Q: The target is the Clostridium flagellar protein FliT: MDLKTYLEEFRDITLDTIDAFKKEEYELGDKLLDKRRKTIGRIEEIEYTIEEFRALDGEFQLRDLNKELEYTIEKERQKIRKELDEINLRRNTNNGYNTQNKSVIFSRKI

The starting binder is an antibody Fv: VH: QVQLVQSGAEVKKPGASVKVSCKAFGYTENLRNIHWVRQAPGQGLEWVGWINLFAGSTNYAQKFQGRVTMTRDTSISTAYMELSRLRSDDTAVYYCAREDYPKNALDIWGQGTMVTVSS VL: DIQMTQSPSSVSASVGDRVTIACRASESISNRLNWYQQRPGKAPQLLIYAASNLQSGVPSRFSGSGSGTDFTLTINSLQPEDFATYYCQQAYGGPRTFGGGTKLEIK

Predicted starting complex, target first:
Amino acid sequence: MDLKTYLEEFRDITLDTIDAFKKEEYELGDKLLDKRRKTIGRIEEIEYTIEEFRALDGEFQLRDLNKELEYTIEKERQKIRKELDEINLRRNTNNGYNTQNKSVIFSRKI
Amino acid sequence: QVQLVQSGAEVKKPGASVKVSCKAFGYTENLRNIHWVRQAPGQGLEWVGWINLFAGSTNYAQKFQGRVTMTRDTSISTAYMELSRLRSDDTAVYYCAREDYPKNALDIWGQGTMVTVSS
Amino acid sequence: DIQMTQSPSSVSASVGDRVTIACRASESISNRLNWYQQRPGKAPQLLIYAASNLQSGVPSRFSGSGSGTDFTLTINSLQPEDFATYYCQQAYGGPRTFGGGTKLEIK
Repeated sequence: MDLKTYLEEFRDITLDTIDAFKKEEYELGDKLLDKRRKTIGRIEEIEYTIEEFRALDGEFQLRDLNKELEYTIEKERQKIRKELDEINLRRNTNNGYNTQNKSVIFSRKI
Repeated sequence: QVQLVQSGAEVKKPGASVKVSCKAFGYTENLRNIHWVRQAPGQGLEWVGWINLFAGSTNYAQKFQGRVTMTRDTSISTAYMELSRLRSDDTAVYYCAREDYPKNALDIWGQGTMVTVSS
Repeated sequence: DIQMTQSPSSVSASVGDRVTIACRASESISNRLNWYQQRPGKAPQLLIYAASNLQSGVPSRFSGSGSGTDFTLTINSLQPEDFATYYCQQAYGGPRTFGGGTKLEIK
């Protein structure tokens, strides 16, 4: 495979990874991150110039897609953290029999 | 399910600037590149550039470097193209179009904006 | 920028005819070529992407072929609605470029 074929594969994996996380398919998302990492390893074994990479990155916009993936992952992490805080609040309220550290609950809301 | 709606026709004098807007309606969550393509009366299609609505990165045709600026407002899913130092040969219909990312093709087009540059 | 050359610039044909339009790139663009149809007074519409794939809703009488530098759009059994201008476009480089167009006219 040449550089362009591997970069196209990397773009497609990155798009699939973004889609998986947006659909809350986190196990699939994690598997795709691993596949993405392996594809980076194969690309690193290919000899190419900076000029060749820049031309292809202009076509595939890999840096833009990487920013979108990082944003998507962080947004989903914050969403999960918020849901876990709500579950813990409900569980502690339902179990109602021990003192809960209110500063922990308050700090998670921020 | 995406629709692109452009701002209305413009009449400008040589040396002025014009800013055309392109607003996306419908399912806009995965919008990335919006391309701008112009067509002078009786002429062919000429690619102007693209802007990525998410990242804000741009790519301009060499002919327009230094005269075109593309911007976006992600809160209203809108792309803008501003062309400065207008000349009479900038008279054209300016289209925006969505790139379908896996296809790398322009599958949804706006209705076009006529920009007329005359003395 | 990659130069795209279309030929012919115009063609006259009758309903039922088979028409072939050529597009040549100044350097290899792999299969990264799209075809668009533009009817008078309308925005362009995507016909074919990646040299040979029909866009959804495009009739099967349209076909594309080619790779590298030489590409062809073929319209089998022309219909009245096919009289339009056709553009190729490369999507290989960062900057895109269109061919000059081919106007298909009724004879």

Where do they meet?

A: On a mostly helical FliT surface running from K4 to K22 and from G58 to K75, rich in charged residues around hydrophobic L15 and L65. Numbering is sequential along each chain; binder residues carry VH or VL, and unprefixed residues are FliT's. All structures and outcomes here are computational predictions, not measurements.

Q: VH A55 rests against D64, VH S57 hydrogen-bonds to it, and VL R32 forms a salt bridge with E8. Would VH A55->N + VH S57->N + VL R32->K hold FliT more firmly?

A: No, far less firmly in the prediction, with no reliable docking arrangement. The three effects cannot be separated here.

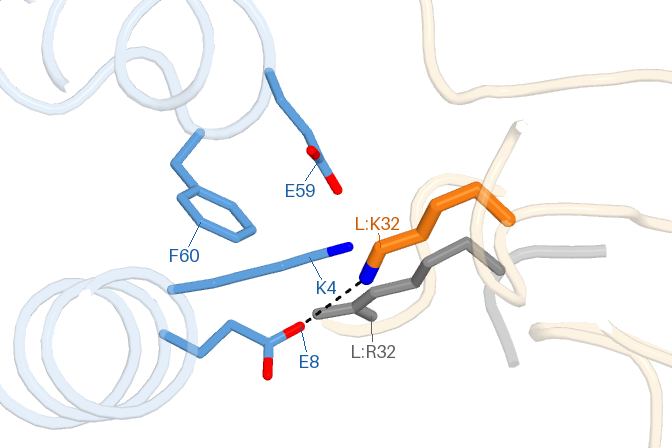
VL R32->K near K4, E8, E59 and F60, with the old side chain gray, the new one orange and target residues blue. Each close-up shows one of several predicted models, with close polar atoms joined by dashes; the text goes by what most predictions agree on, which may be fewer bonds.

Q: Which way does affinity move with VH S57->N alone, replacing the hydrogen-bond partner of D64?

A: Sharply downward, as modelled, and the binder finds no clear placement. The small serine may fit beside D64 where a longer amide cannot.

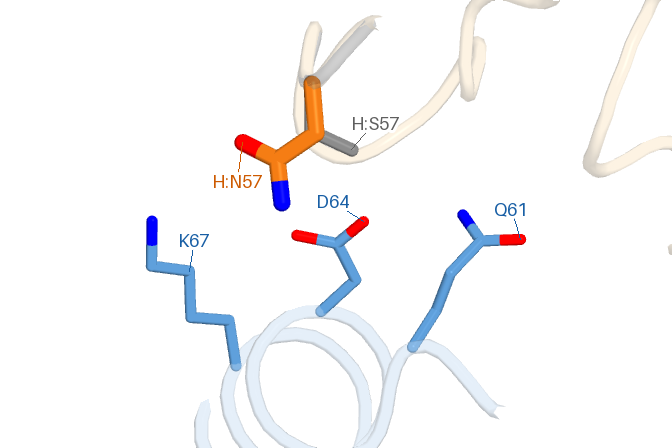
VH S57->N overlaid on the earlier pose, near Q61, D64 and K67.

Q: VH F54 lies against K67, E68 and Y71, VH S57 bonds to D64, and VL G93 grazes E59. Is VH F54->L + VH S57->D + VL G93->E worse at binding than the start?

A: Yes, it is predicted to be far worse, with an uncertain pose. Losing the ring and placing acids near D64 and E59 could each contribute.

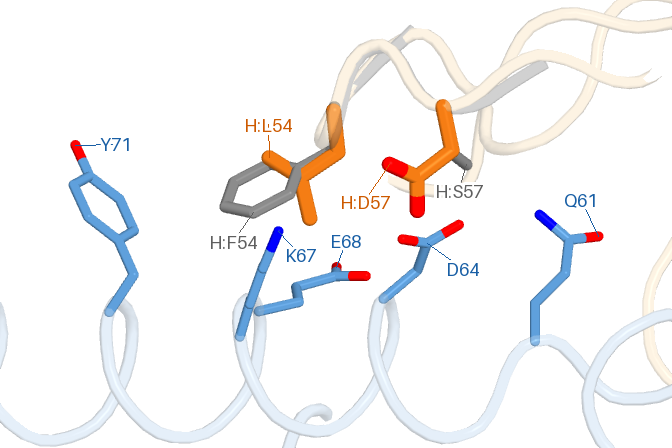
VH F54->L + VH S57->D overlaid on the earlier pose, near D64, K67, E68 and Y71.

Q: VL R96 has no consistent contact with FliT. Does VL R96->Y make the association less stable?

A: No, computed stability is about the same. The tyrosine makes no lasting contact either, which may be why. The start remains the current lead.

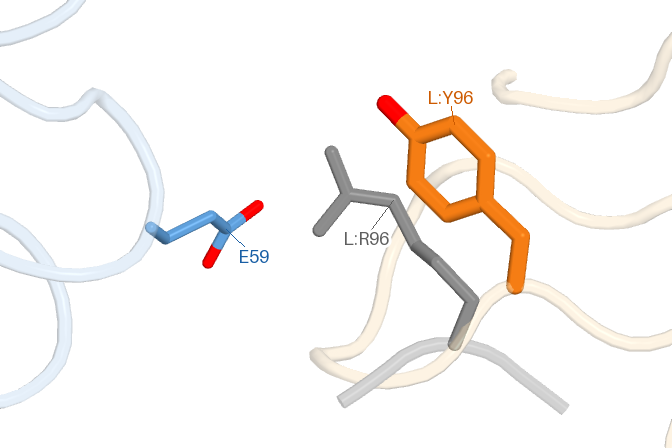
VL R96->Y near E59.

Q: What happens to binding with VH A55->D, at the alanine resting on D64?

A: It is predicted to fall steeply, and no dependable pose emerges. Repulsion between the new carboxylate and D64 is plausible, as is crowding.

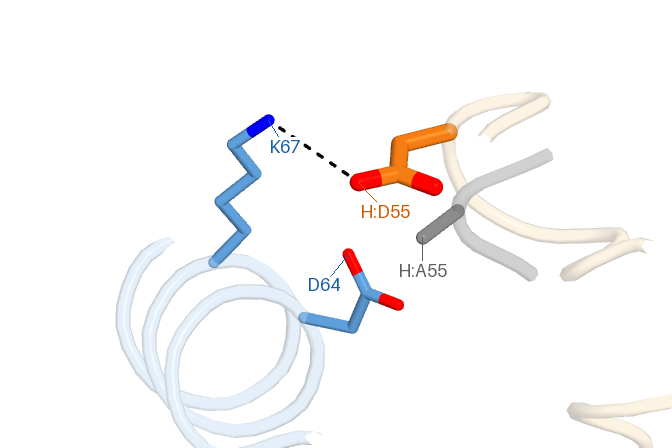
VH A55->D near D64 and K67.

Q: VH N104 hydrogen-bonds to R11. Would VH N104->Y hold the target more firmly?

A: Yes, more firmly in the model, and it becomes the current lead. The tyrosine bonds to both R11 and D12 and lies against R11. VH R32 also gains a salt bridge to D19, while VH Y101 trades L65 for D12. The ring probably helps by offering the arginine a broad surface while retaining a polar tip.

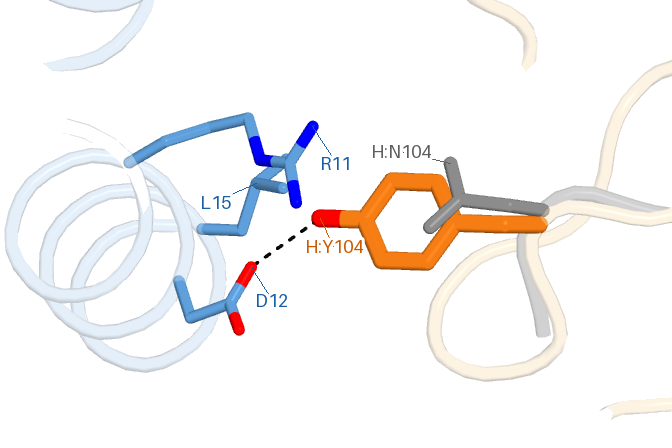
VH N104->Y near R11, D12 and L15, with the old binder overlaid on the new pose.

Q: VH W50 presses on Q61, and VH F54 on K67, E68 and Y71. Which way does affinity move with VH W50->Q + VH F54->R?

A: Far downward, by prediction, with no settled pose. Removing both aromatic surfaces probably costs packing, though neither can be singled out.

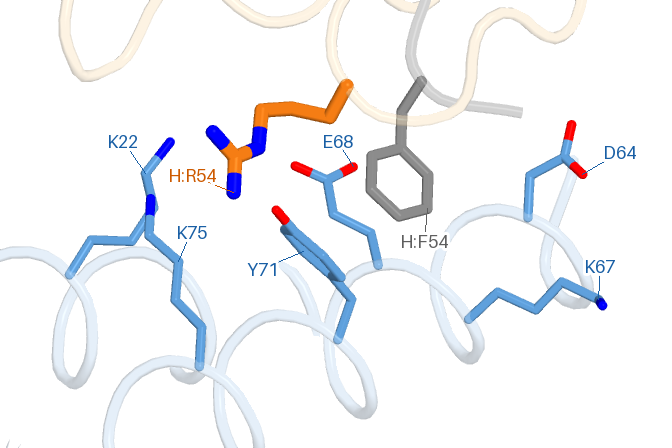
VH F54->R near K67, E68, Y71 and K75.

Q: VH N30 hydrogen-bonds to K22. Is VH N30->D + VH F54->N, which also replaces the ring beside Y71, worse than the current lead?

A: Yes, predicted binding is far worse, and the placement is unreliable. A small amide may be unable to cover the helix as phenylalanine does, but this pair does not isolate that effect.

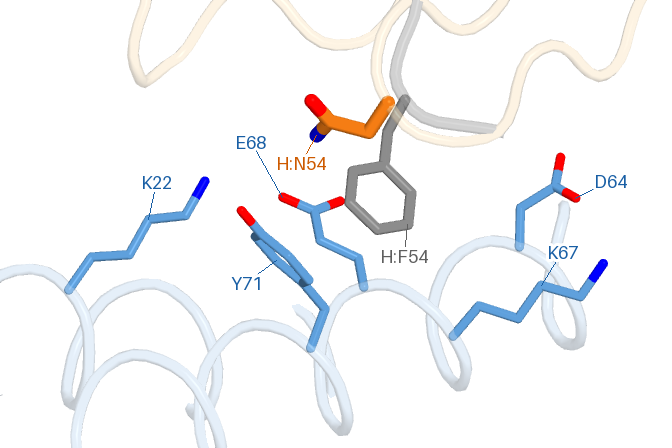
VH F54->N overlaid on the earlier pose, near K67, E68 and Y71.

Q: VH A55 touches D64, and VL G93 skims E59. Does VH A55->V + VL G93->N make the association less stable?

A: Yes, it is modelled as less stable. The valine reaches D64 and K67, while the asparagine only brushes G58. The binder shifts: VH R32 loses L15 and D19, and VH F54 loses K67. The branched valine may be nudging it out of position.

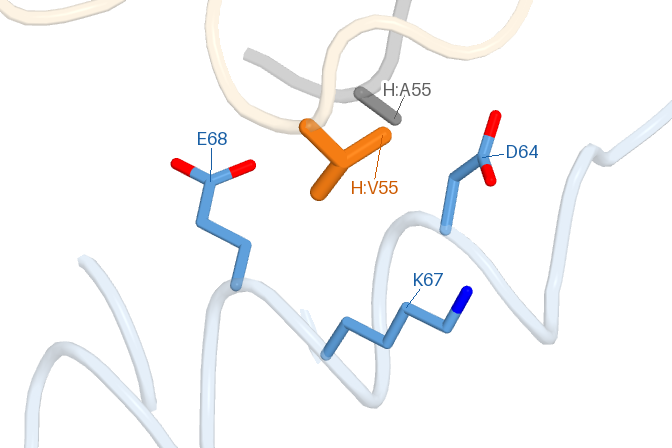
VH A55->V near D64, K67 and E68.

Q: VH A55 meets D64, VH Y101 contacts D12, L15 and D16, and VH Y104 bonds to R11 and D12. What happens with VH A55->G + VH Y101->F + VH Y104->N?

A: Binding is expected to drop. Glycine hardly reaches D64, phenylalanine sits on L15 and L65 with a backbone bond to R11, and asparagine keeps only its R11 bond. Lost hydrogen bonds to D12 and D16 and thinner packing may share the blame.

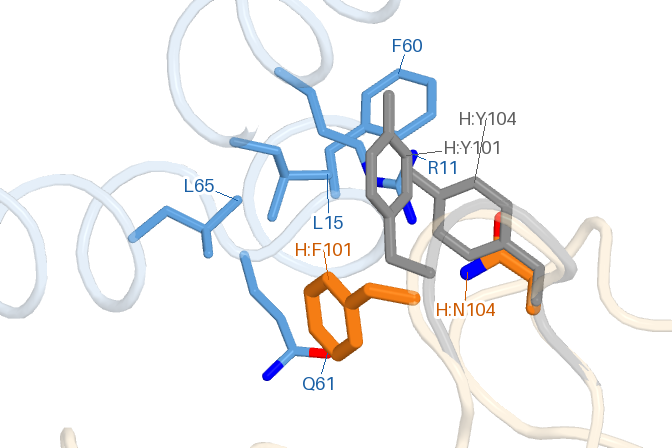
VH Y101->F + VH Y104->N near R11, L15 and L65, with the old binder overlaid on the new pose.

Q: VH F54 covers K67, E68 and Y71, and the VL G94 backbone bonds to E59. Would VH F54->Y + VL G94->N hold on more firmly?

A: No, far less firmly, as predicted. The tyrosine keeps E68 and Y71 but loses K67, and the asparagine gives up the E59 bond for a faint touch on G58. VH R32 loses D19 and VH Y101 loses D12, suggesting that one or both substitutions disturb the wider fit.

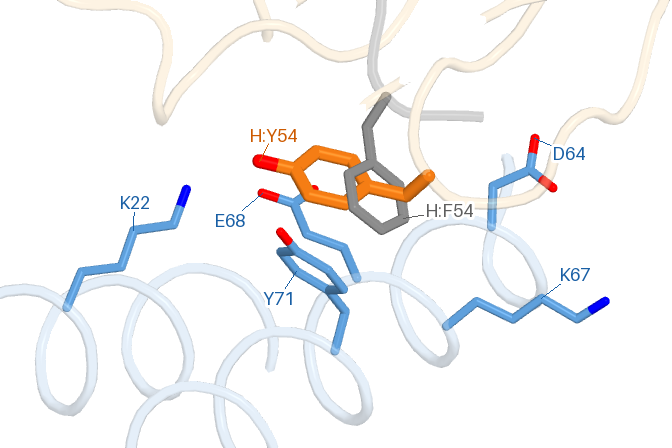
VH F54->Y near K67, E68 and Y71.

Q: VH R32 pairs with D19 and E68, VH W50 rests on Q61, and VH Y101 spans D12, L15 and D16. Where does affinity go with VH R32->N + VH W50->S + VH Y101->L?

A: Steeply downward in the prediction, leaving no trustworthy pose. Shedding a positive charge and two aromatic side chains probably removes too much of the interface.

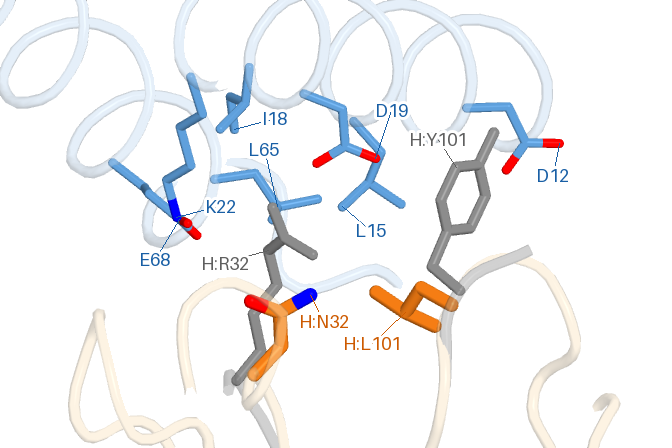
VH Y101->L + VH R32->N overlaid on the earlier pose, near D12, L15, D19 and E68.

Q: Is VH N30->D alone, at the hydrogen bond to K22, worse than the current lead?

A: No, predicted binding is equivalent, and the substitution is not kept. The aspartate forms a salt bridge with K22, and VH E29 gains one with K75; such pairs may barely repay the cost of displacing water. This points to VH F54->N as the likely problem in the earlier pairing.

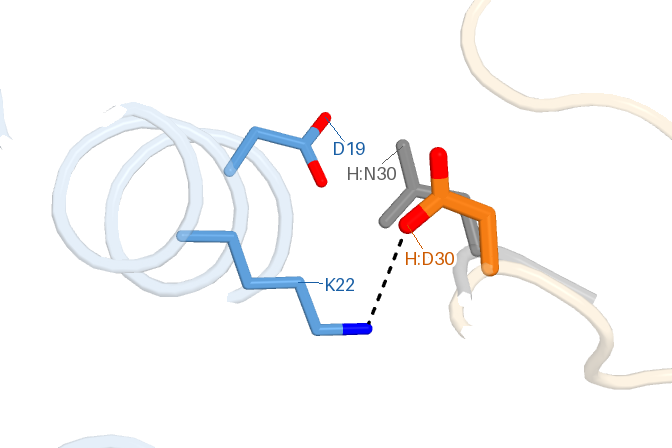
VH N30->D near D19 and K22.

Q: VH Y104 engages R11 and D12. Does VH Y104->K make the association less stable?

A: Yes, much less stable in the model. The lysine bonds to the E59 backbone instead, and VH R32 loses L15 and D19. A flexible positive side chain probably suits R11 less than neutral asparagine or tyrosine does.

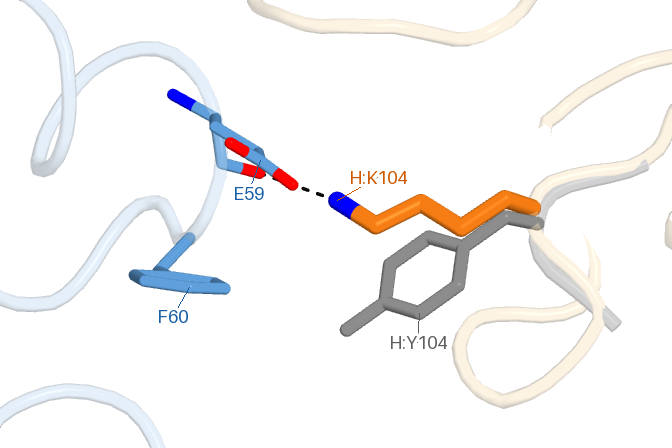
VH Y104->K near E59 and F60, with the old binder overlaid on the new pose.

Q: VH N33 hydrogen-bonds to Q61. What happens to binding with VH N33->H?

A: It is expected to fall greatly, and the docking becomes uncertain. The bulkier ring may be unable to reproduce the amide's geometry against Q61.

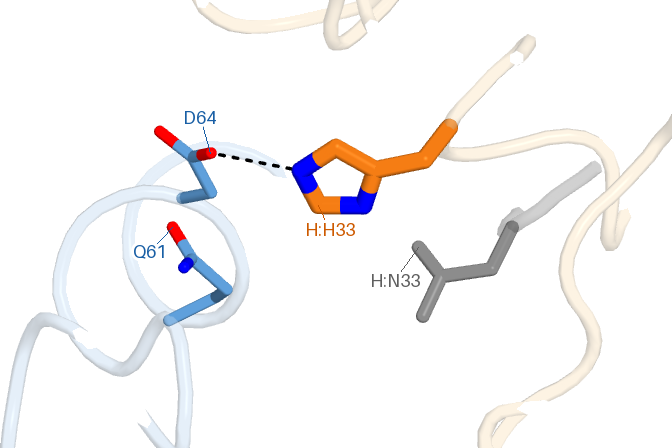
VH N33->H near Q61 and D64.

Q: VH N30 bonds to K22, VH P102 has no regular partner, and the VL G94 backbone bonds to E59. Would VH N30->D + VH P102->R + VL G94->A hold FliT more firmly?

A: Yes, the predicted hold is firmer, and all three enter the current lead. The arginine lies on L15 and forms salt bridges with D16 and D19, as VH R32 releases L15 and D19. The aspartate pairs with K22, and the alanine preserves the E59 bond. The arginine's new contacts are a plausible source of the gain, though no variant isolates them.

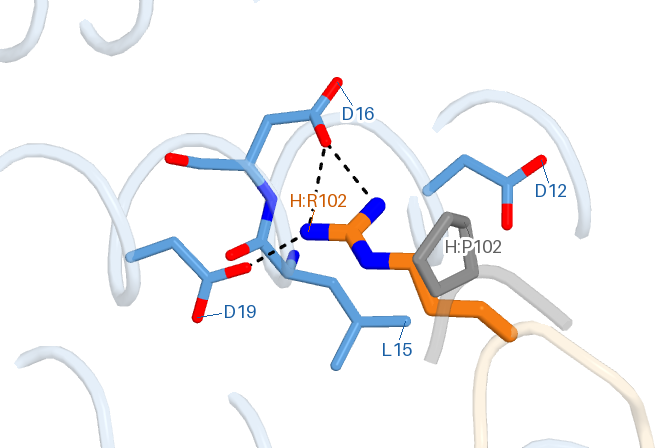
VH P102->R near D12, L15, D16 and D19.

Q: VH R102 now contacts L15, D16 and D19, while VL G93 scarcely reaches E59. Which way does affinity move with VH R102->H + VL G93->N?

A: Upward, by prediction, and both are kept. Histidine stays on L15 and hydrogen-bonds to D19, while asparagine gains a hydrogen bond to K4. The arginine's salt bridges thus seem dispensable. Credit cannot be divided, especially as VL G93->N also appeared in a weaker-ranked variant, where it missed K4.

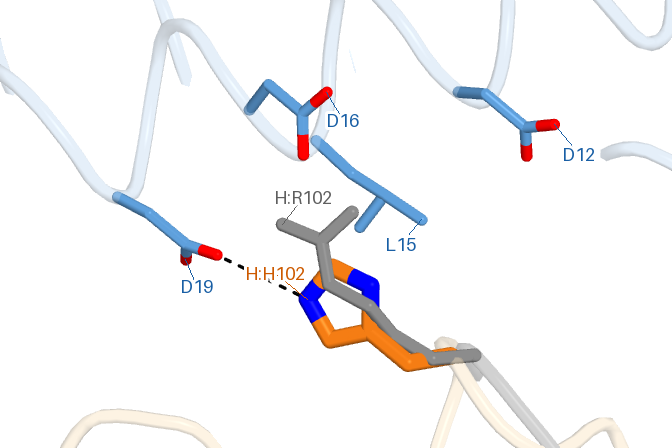
VH R102->H near D12, L15, D16 and D19.

Q: Which design comes out best overall?

A: That one, with far better predicted binding than the start. It carries VH N30->D + VH P102->H + VH N104->Y + VL G93->N + VL G94->A: VH: QVQLVQSGAEVKKPGASVKVSCKAFGYTEDLRNIHWVRQAPGQGLEWVGWINLFAGSTNYAQKFQGRVTMTRDTSISTAYMELSRLRSDDTAVYYCAREDYHKYALDIWGQGTMVTVSS VL: DIQMTQSPSSVSASVGDRVTIACRASESISNRLNWYQQRPGKAPQLLIYAASNLQSGVPSRFSGSGSGTDFTLTINSLQPEDFATYYCQQAYNAPRTFGGGTKLEIK

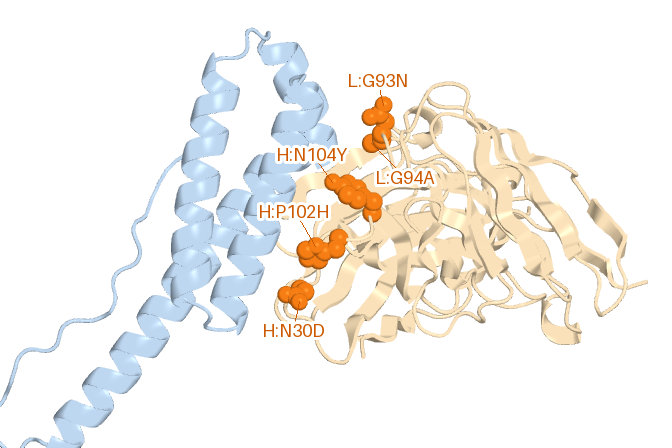
The final complex, with FliT pale blue, the binder pale orange and side chains that differ from the start as orange spheres.

Q: So what does FliT want from a binder?

A: Along the K4 to K22 stretch, the predictions favor rings that both pack and hydrogen-bond: most clearly VH Y104 on R11, along with VH Y101 and VH H102 around L15. VL R32 pairs with E8, and VL Y92 and VL N93 meet K4. Either asparagine or aspartate serves at VH 30, opposite K22.

On the other stretch, they favor aromatic VH W50 on Q61 and VH F54 across K67, E68 and Y71, with positive VH R32 at E68. Compact residues complete the fit: VH N33 at Q61, VH A55 and VH S57 at D64, and glycine or alanine at VL 94 by E59.

They disfavor acidic or larger side chains facing D64, histidine at VH 33, lysine at VH 104, and combinations that strip away the aromatic contacts.